Client: Which surface of the target does this antibody Fv cover?

Consultant: It covers two neighboring stretches of 5-carboxymethyl-2-hydroxymuconate isomerase from Rhodospirillales: a helix with the loop and turn that follow it, and a second, largely polar helix. The structures are computed, so every effect on binding is a prediction rather than a measurement.

Client: Here is the target: MPHCIVEYAAPLQNQINVSSLVDDLFSGMVDTGLFDPTTIKVRAVPSDHFKTGSDKQLYIHTTVKLLPGRSSQQKETLGQALMDIKAQALAGAAMLSVEVVDLSDAYFK

And the starting design: VH: QITLKESGPTLVKPTQTLTLTCTFSGFSDFYSLRRVSWIRQPPGKALEWLALIRLNDGTSNNPSLKSRLTVTKDTSKNQVVLTMTNMDPVDTATYYCARQLLMSPDNYWGQGTLVTVSS VL: DIQMTQSPSSLSTSVGDRVTITCRASQGIKVLLAWYQQKPGKAPKLLIYEATNLASGVASRFSGSGSGTDFTFTISSLQPEDVATYFCQQLRIPPETFGQGTKLEIK

The two are predicted to dock like this:
């Protein structure tokens, strides 16, 4: 039941194809074999108002929320795979980050 | 269980184009054609990775062969197709298709098909 | 391209012996490495995935270790049915290259 949430500085949509990035991240999560593909959800959300320490530096942050039970090594490997996909798609256009976290016990579906 | 099977010609003349088909069976979801690789092995030699096609039709080809290789898929037929142009006797090998996921034991190979390139 | 250097290229030893095979990647591949057994006339069979994880139905005498660039495959006590060629494969960066193989025989 993983959720992959991409939060990006809105001007990035003028430099990259965000829909293609969403497709690539979905495919990257499928490639891991960690998930039933029918349960994967990827979405992108623009930030119209943002500030970074490098004054107007564009950024794109991705959070994966997954069911508890994966090891720290599994989460790290997943996070790096998505980071590699983002690095290729962004080609230096923004600061990149990925975080992999467990869903809370209060998760309903 | 997922089963993969390679099919196509076993004898090809130099300069001809090889077309091999990988057919999937024994699965229950719409995502079966994901991370499908083509790999070859010349007799008595090491395995050589050729190409990969992903769920989103994204492909990666071995740079040493990339202009000769095309990989496509037909989800309605559960098939992945390798086309390799300008065959040469050095391309004689057993050709395998495989579904190889990165972080799971889902790593299934076809039985392989020997392709001989000779005049 | 990431070059995979596997050693030794061949090994002959006795039933019950410990067997060690190594692979070195020319660039970091994290743990995205698989080990295969291949018998003559057969497709490779997955033994180890993600560097250390035993594939389903694989005997516990087989194991893998390592991360980054240096990887080791071990058979704790060699059995007659383990006569085969063994390969590593990196799966991080296409081309997803293989090691040259290790031919294992019993004296």
């Amino acid at each position: 039941m993983p959720h992959c949430i991409v939060e990006y500085a809105a001007p990035l949509q003028n430099q990259i194809n965000v829909s293609s990035l969403v497709d690539d991240l979905f495919s990257g999560m499928v490639d891991t074999g960690l998930f039933d593909p029918t349960t994967i959800k990827v979405r992108a959300v623009p930030s119209d108002h943002f500030k970074t320490g490098s004054d107007k530096q564009l950024y794109i942050h991705t959070t994966v929320k997954l069911l508890p039970g994966r090891s720290s090594q599994q989460k790290e490997t997943l996070g790096q795979a998505l980071m590699d996909i983002k690095a290729q798609a962004l080609a230096g256009a923004a600061m990149l980050s990925v975080e992999v976290v467990d869903l809370s016990d209060a998760y309903f579906k | 269980q997922i089963t993969l099977k390679e099919s196509g010609p076993t004898l090809v003349k130099p300069t001809q184009t090889l077309t091999l088909t990988c057919t999937f069976s024994g699965f229950s979801d719409f995502y079966s054609l994901r991370r499908v690789s083509w790999i070859r092995q010349p007799p008595g030699k090491a395995l050589e990775w050729l190409a990969l096609i992903r769920l989103n039709d994204g492909t990666s080809n071995n740079p040493s062969l990339k202009s000769r290789l095309t990989v496509t898929k037909d989800t309605s037929k559960n098939q992945v197709v390798l086309t390799m142009t300008n065959m040469d006797p050095v391309d004689t090998a057993t050709y395998y298709c495989a579904r190889q996921l990165l972080m799971s034991p889902d790593n299934y190979w076809g039985q392989g098909t020997l392709v001989t390139v000779s005049s | 391209d990431i070059q995979m250097t596997q050693s030794p290229s061949s090994l002959s030893t006795s039933v019950g012996d410990r067997v060690t095979i190594t692979c070195r990647a020319s660039q970091g591949i994290k743990v995205l490495l698989a080990w295969y057994q291949q018998k003559p006339g057969k497709a490779p069979k997955l033994l180890i995935y993600e560097a250390t994880n035993l594939a389903s139905g694989v005997a516990s005498r087989f194991s893998g270790s390592g991360s980054g660039t240096d990887f080791t495959f071990t058979i704790s006590s060699l059995q007659p049915e383990d006569v085969a060629t063994y390969f590593c494969q990196q799966l991080r960066i296409p081309p997803e290259t293989f090691g040259q193989g290790t031919k294992l025989e019993i004296k």

How do we refer to positions?

Consultant: Numbering is sequential along each chain, not by an antibody scheme. Binder residues carry VH or VL, and the rest are the target's. Each trial is built on and compared with the reference, the best design so far.

Client: What does VH Y31F, in CDR-H1, do?

Consultant: It is predicted to be harmless, with no gain. Either ring rests against Phe26, Pro37 and Thr38, so the hydroxyl seems dispensable. The starting design remains the reference.

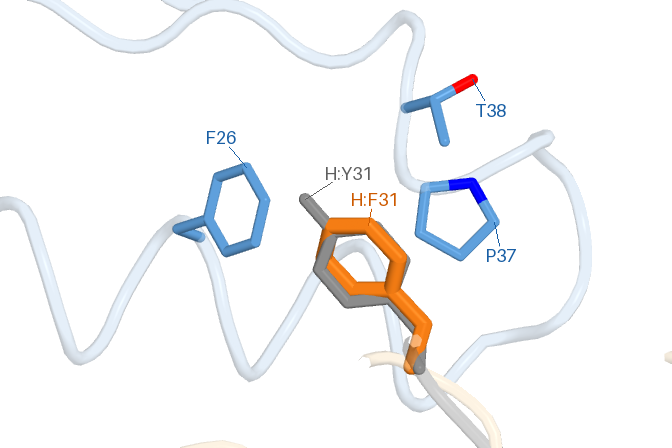
VH Y31F beside Phe26, Pro37 and Thr38, with the old side chain gray, the new one orange and target residues blue. In every panel, a dashed line is a polar contact in that particular model; only those that persist from model to model count as bonds in the text.

Client: And VH R34V, in the same loop?

Consultant: This is predicted to boost binding. Arginine touches Val30 and Pro37, while valine keeps only Val30, and VL Glu50 gains a hydrogen bond to Thr77. A compact nonpolar side chain may suit Val30 in this setting. The variant becomes the reference.

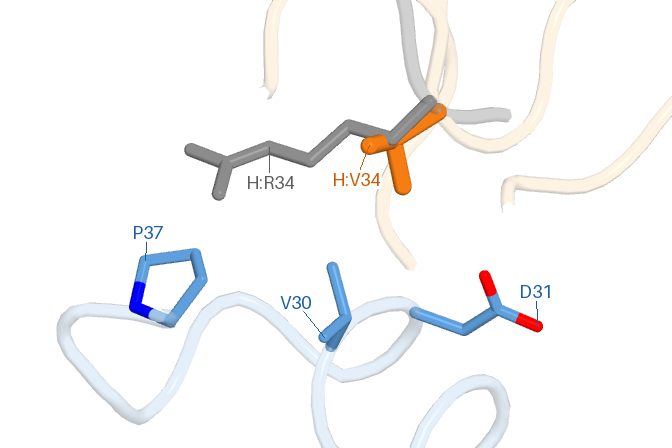
VH R34V with target Val30, Asp31 and Pro37.

Client: What about VL K30V, in CDR-L1?

Consultant: By the model, that design is more likely to bind. The lysine pairs with Glu76 in the starting design, but in the reference it only lies against Gln80. Valine meets both Thr77 and Gln80, plausibly fitting the helix face with less flexibility. It is carried forward, although the VL Glu50 hydrogen bond disappears.

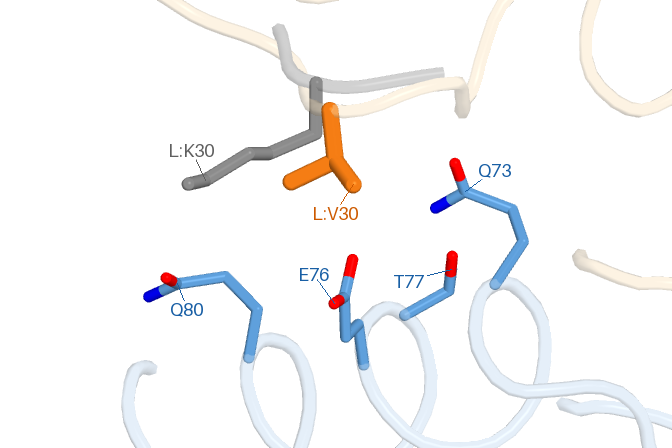
VL K30V with target Gln73, Glu76, Thr77 and Gln80.

Client: How does VH L102Y fare in CDR-H3?

Consultant: It is predicted to diminish binding. Tyrosine keeps leucine's packing and main-chain hydrogen bond with Asp31 and also reaches Thr32, so the contacts don't explain the drop. Leucine stays.

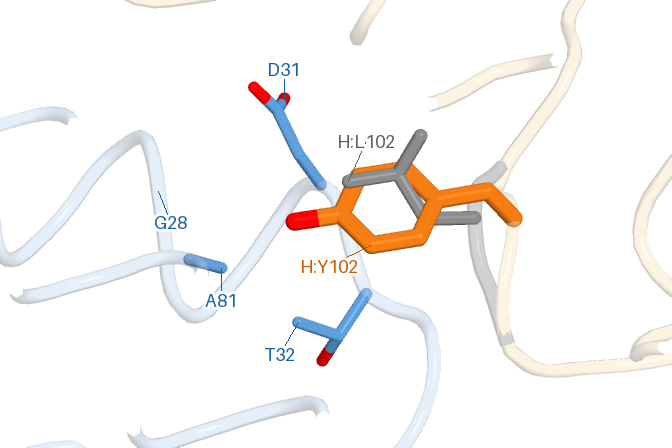
VH L102Y with target Gly28, Asp31, Thr32 and Ala81.

Client: Back in CDR-H1, what comes of VH V34K?

Consultant: Predicted binding is about unchanged. Lysine touches Val30 as valine does, probably through its hydrocarbon stem. Gains nearby, including a salt bridge from VH Arg35 to Asp31, bring no clear advantage, so valine remains.

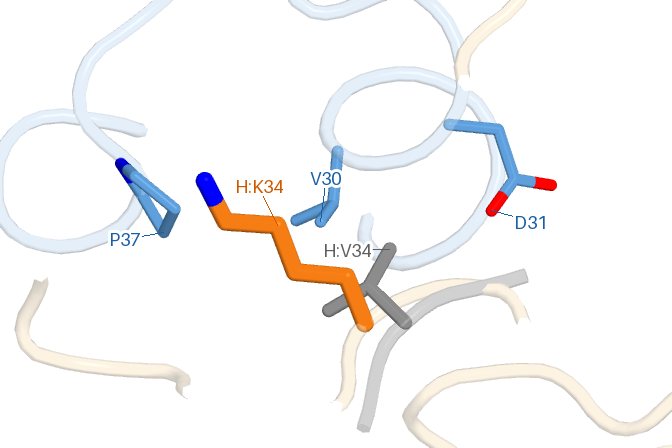
VH V34K with target Val30, Asp31 and Pro37.

Client: And VH N56L, in CDR-H2?

Consultant: The substitution is predicted to be harmless. Asparagine hydrogen-bonds to Asp24 and sits against Ser27, whereas leucine leans on Asp23 and Phe26. New packing may offset the lost polar contact. The reference holds.

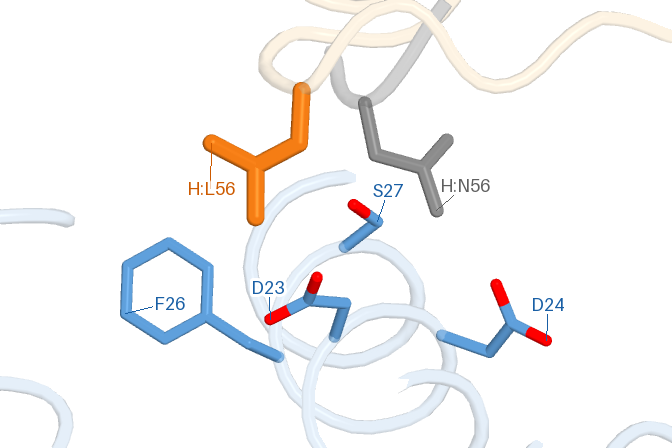
VH N56L with target Asp23, Asp24, Phe26 and Ser27.

Client: What happens with VH Y31I + L101Y, across CDR-H1 and CDR-H3?

Consultant: The pair is predicted to be harmful. VH Ile31 loses tyrosine's contact with Pro37, while VH Tyr101 adds Thr32 to leucine's contacts with Asp31 and Gly33. Losses elsewhere include the hydrogen bond from VH Asn56 to Asp24. This trial cannot assign blame to either substitution, and neither is kept.

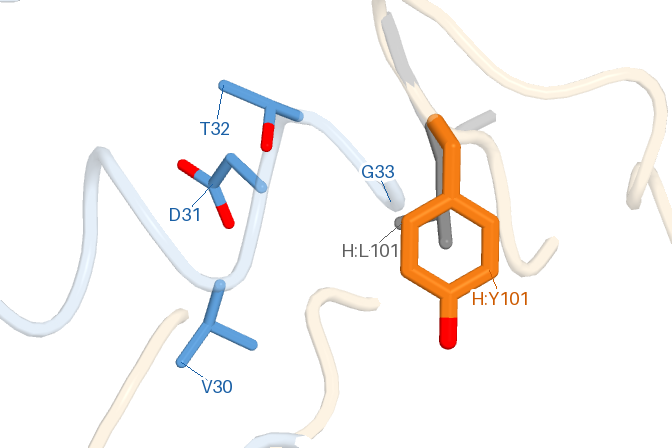
VH L101Y with target Val30, Asp31, Thr32 and Gly33.

Client: What about VH Y31L alone?

Consultant: It is about as likely to bind, by the model, and is not adopted. Leucine lets go of Pro37 and finds no stable partner, while VH Asn56 gains hydrogen bonds to Ser27. The ring's contact appears minor or easily compensated.

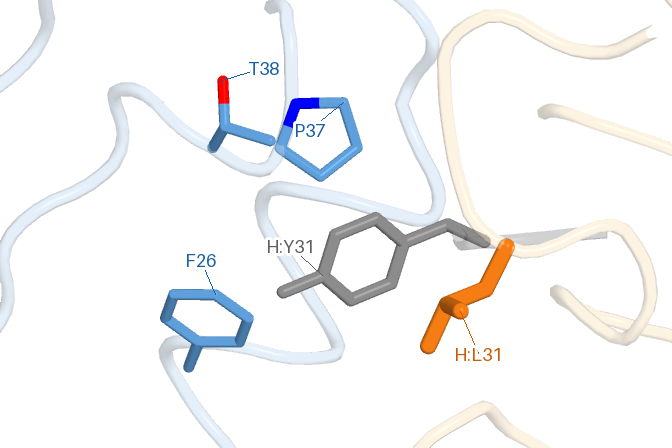
VH Y31L with target Phe26, Pro37 and Thr38.

Client: And VH Y31F on the present reference?

Consultant: Again it is predicted to be harmless. Both rings touch only Pro37 here, which reinforces the idea that the hydroxyl adds little. Tyrosine stays.

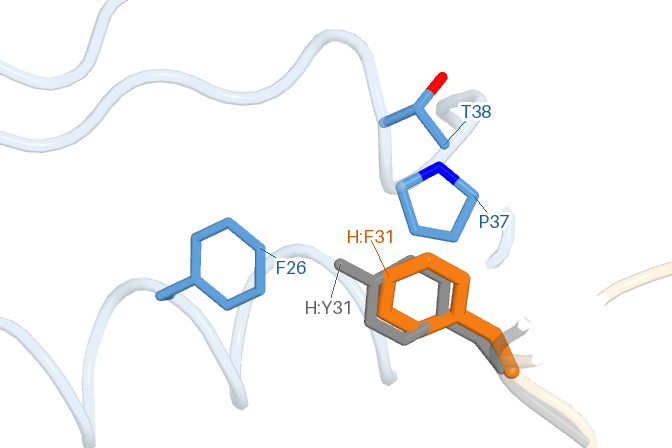
VH Y31F with target Phe26, Pro37 and Thr38.

Client: What does VH M103L do in CDR-H3?

Consultant: It is predicted to diminish binding and is dropped. Both residues bond to Thr32 backbone to backbone and nestle among Thr32, Leu34, Gln74 and Thr77. The partners alone offer no explanation, but flexible, unbranched methionine may fit better between the target's loop and second helix.

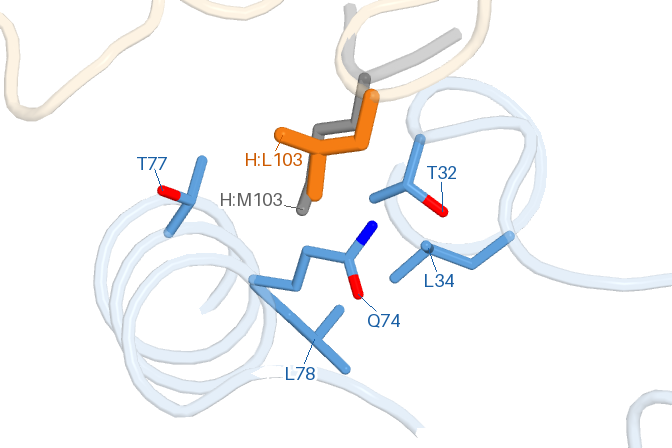
VH M103L with target Thr32, Leu34, Gln74, Thr77 and Leu78.

Client: How about VL L32V, in CDR-L1?

Consultant: The model makes this variant less likely to bind. Leucine rests on Thr77, which valine only grazes, and VL Val30 loses Thr77 and Gln80. Leucine's reach seems to help seat this loop on the helix, and it is retained.

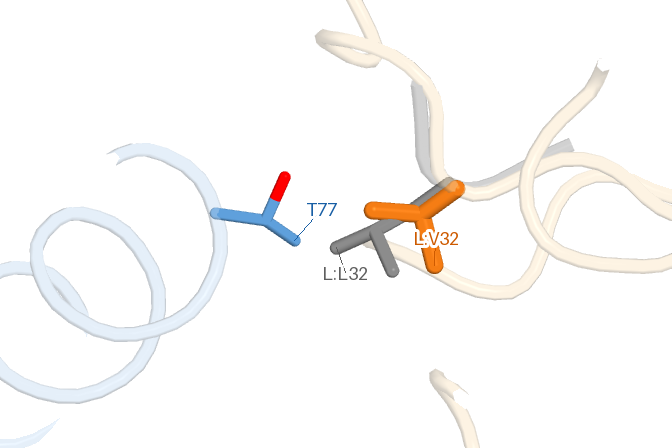
VL L32V with target Thr77.

Client: And VH L101I, in CDR-H3?

Consultant: The predicted effect is neutral. Leucine lies against Asp31 and Gly33, while isoleucine merely skims that stretch, and VH Ser104 loses Gly33. Close packing here appears optional. The reference is unchanged.

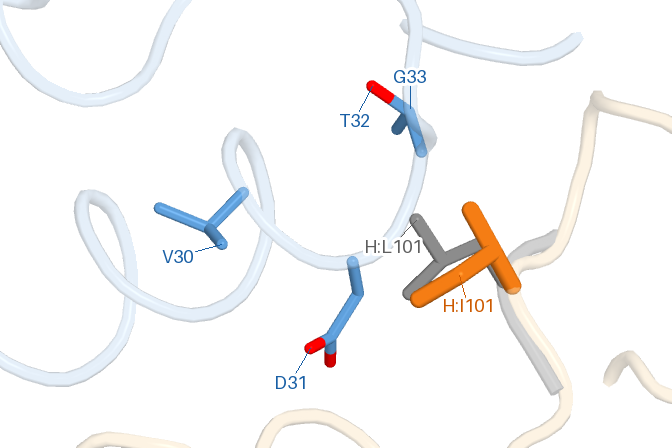
VH L101I with target Val30, Asp31, Thr32 and Gly33.

Client: What follows from VH M103Y?

Consultant: It is predicted to be very harmful. Tyrosine keeps the backbone bond to Thr32 and most of methionine's partners, but loses Gln74. The salt bridge from VH Arg54 to Asp31 also goes, as do the contacts of VL Val30 with Gln80 and VL Leu32 with Thr77. The bulky ring may push neighboring loops off the target. Methionine stays.

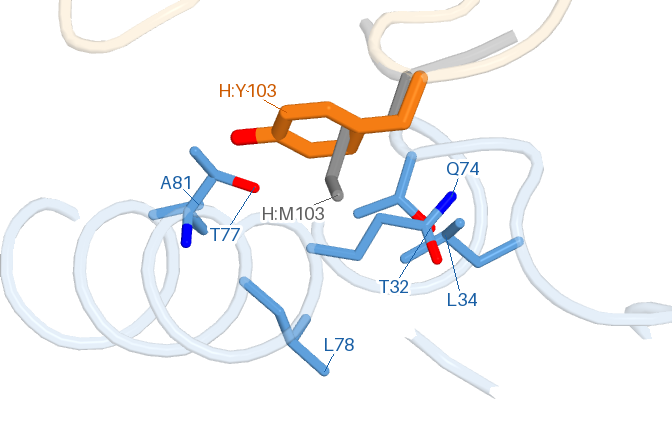
VH M103Y with target Thr32, Leu34, Gln74, Thr77, Leu78 and Ala81.

Client: What about VH L101K?

Consultant: That is predicted to be harmless, without displacing the reference. Lysine covers Asp31 and Gly33 as leucine does but forms no salt bridge, so its carbon chain probably just stands in for leucine.

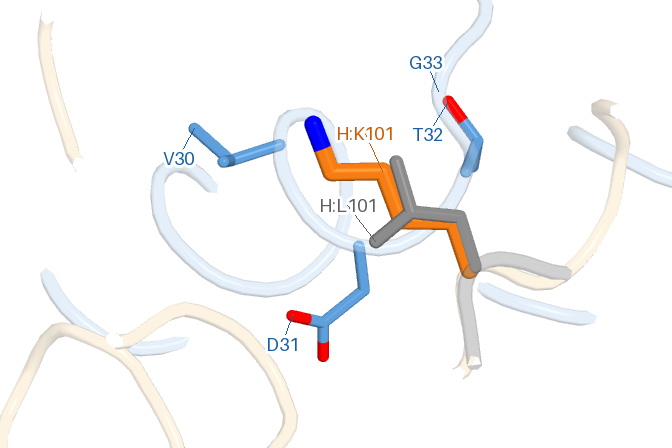
VH L101K with target Val30, Asp31, Thr32 and Gly33.

Client: And VH V34R + L55Y, in CDR-H1 and CDR-H2?

Consultant: Together they are predicted to be helpful. The restored VH Arg34 touches Val30, as valine does, and also hydrogen-bonds to its backbone. VH Tyr55 keeps leucine's contacts with Phe26 and Val30, adds Ser27, and bonds through its own backbone to Ser27 and Asp31. VH Asn56 gains hydrogen bonds to Asp23 and Ser27. This network may outweigh the lost salt bridge from VH Arg54 to Asp31. The credit belongs to the pair, and both enter the reference.

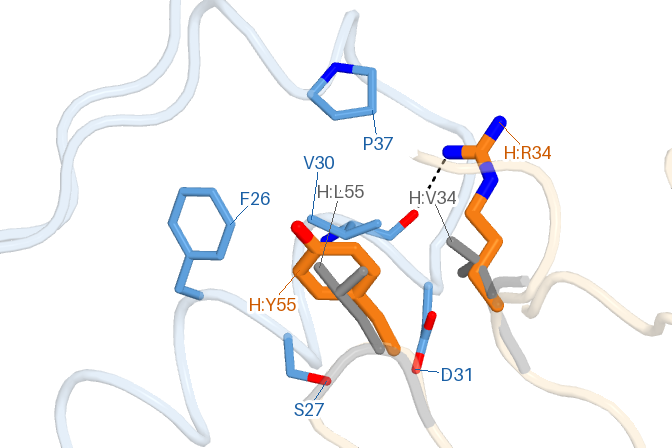
VH V34R + L55Y with target Phe26, Ser27, Val30, Asp31 and Pro37.

Client: What does VH Y55F do from there?

Consultant: It is predicted to diminish binding sharply. Phenylalanine keeps Phe26 and Val30 but trades Ser27 for Pro37, and the backbone bonds to Ser27 and Asp31 vanish. VH Asn56 also loses its bonds to Asp23 and Asp24. The hydroxyl has no evident bonding partner, so it may act indirectly, by favoring a placement that allows this network. Tyrosine is kept.

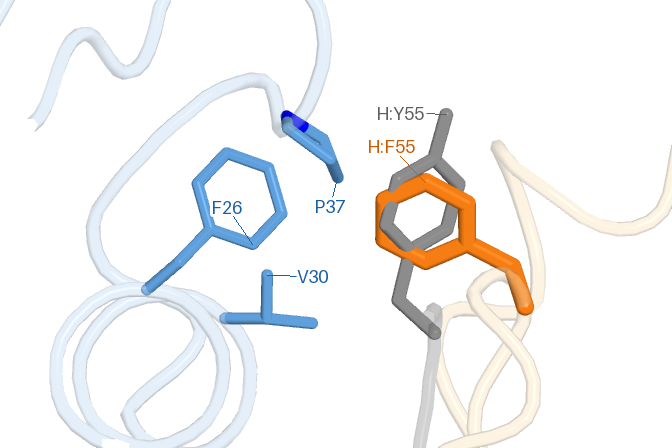
VH Y55F with target Phe26, Val30 and Pro37, the old binder superimposed on the new pose.

Client: How does VL E50L, in CDR-L2, fare?

Consultant: By the model, it is far less likely to bind. Glutamate only brushes Thr77, and leucine is similarly marginal against Gln73, Gln74 and Thr77, so direct contacts don't explain the loss. Farther away, VH Tyr55 loses its bond to Asp31 and VH Asn56 its bond to Asp23, while VH Arg35 and VH Arg54 gain salt bridges to Asp31. The effect may be an indirect shift in how the Fv sits. Glutamate stays.

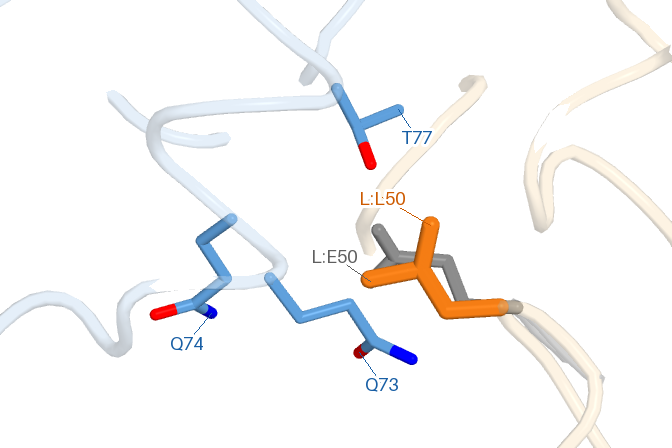
VL E50L with target Gln73, Gln74 and Thr77.

Client: Which design is best overall?

Consultant: The one carrying VH L55Y + VL K30V, with VH Arg34 back as it is at the start. By the model, it is far more likely to bind than the starting design, and its interface is predicted with confidence.

Its sequence is: VH: QITLKESGPTLVKPTQTLTLTCTFSGFSDFYSLRRVSWIRQPPGKALEWLALIRYNDGTSNNPSLKSRLTVTKDTSKNQVVLTMTNMDPVDTATYYCARQLLMSPDNYWGQGTLVTVSS VL: DIQMTQSPSSLSTSVGDRVTITCRASQGIVVLLAWYQQKPGKAPKLLIYEATNLASGVASRFSGSGSGTDFTFTISSLQPEDVATYFCQQLRIPPETFGQGTKLEIK

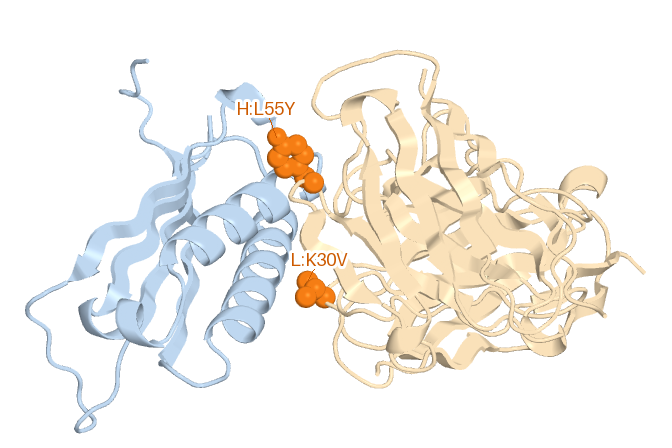
The whole final complex, with the target pale blue, the binder pale orange and the side chains that differ from the start as orange spheres.

Client: So what does this target want from a binder?

Consultant: The predictions favor a CDR-H3 whose backbone pairs with Asp31 and Thr32, with leucine rather than tyrosine at VH 102 and slender VH Met103 reaching Leu34, Gln74, Thr77 and Leu78. On the first helix, they favor VH Tyr55 over Phe26, Ser27 and Val30, accompanied by VH Arg34 and the hydrogen bonds of VH Asn56. On the second, they favor nonpolar side chains of suitable length, compact VL Val30 and longer VL Leu32. VL Arg92 pairs with Asp84, though no trial tests it.

In the backgrounds tried, VH 31 tolerates phenylalanine or leucine, VH 101 isoleucine or lysine, and VH 56 leucine. The predictions argue most strongly against tyrosine at VH 103, removing the hydroxyl of VH Tyr55, and replacing VL Glu50 with leucine. Extra salt bridges to Asp31 are no reliable sign of better predicted binding.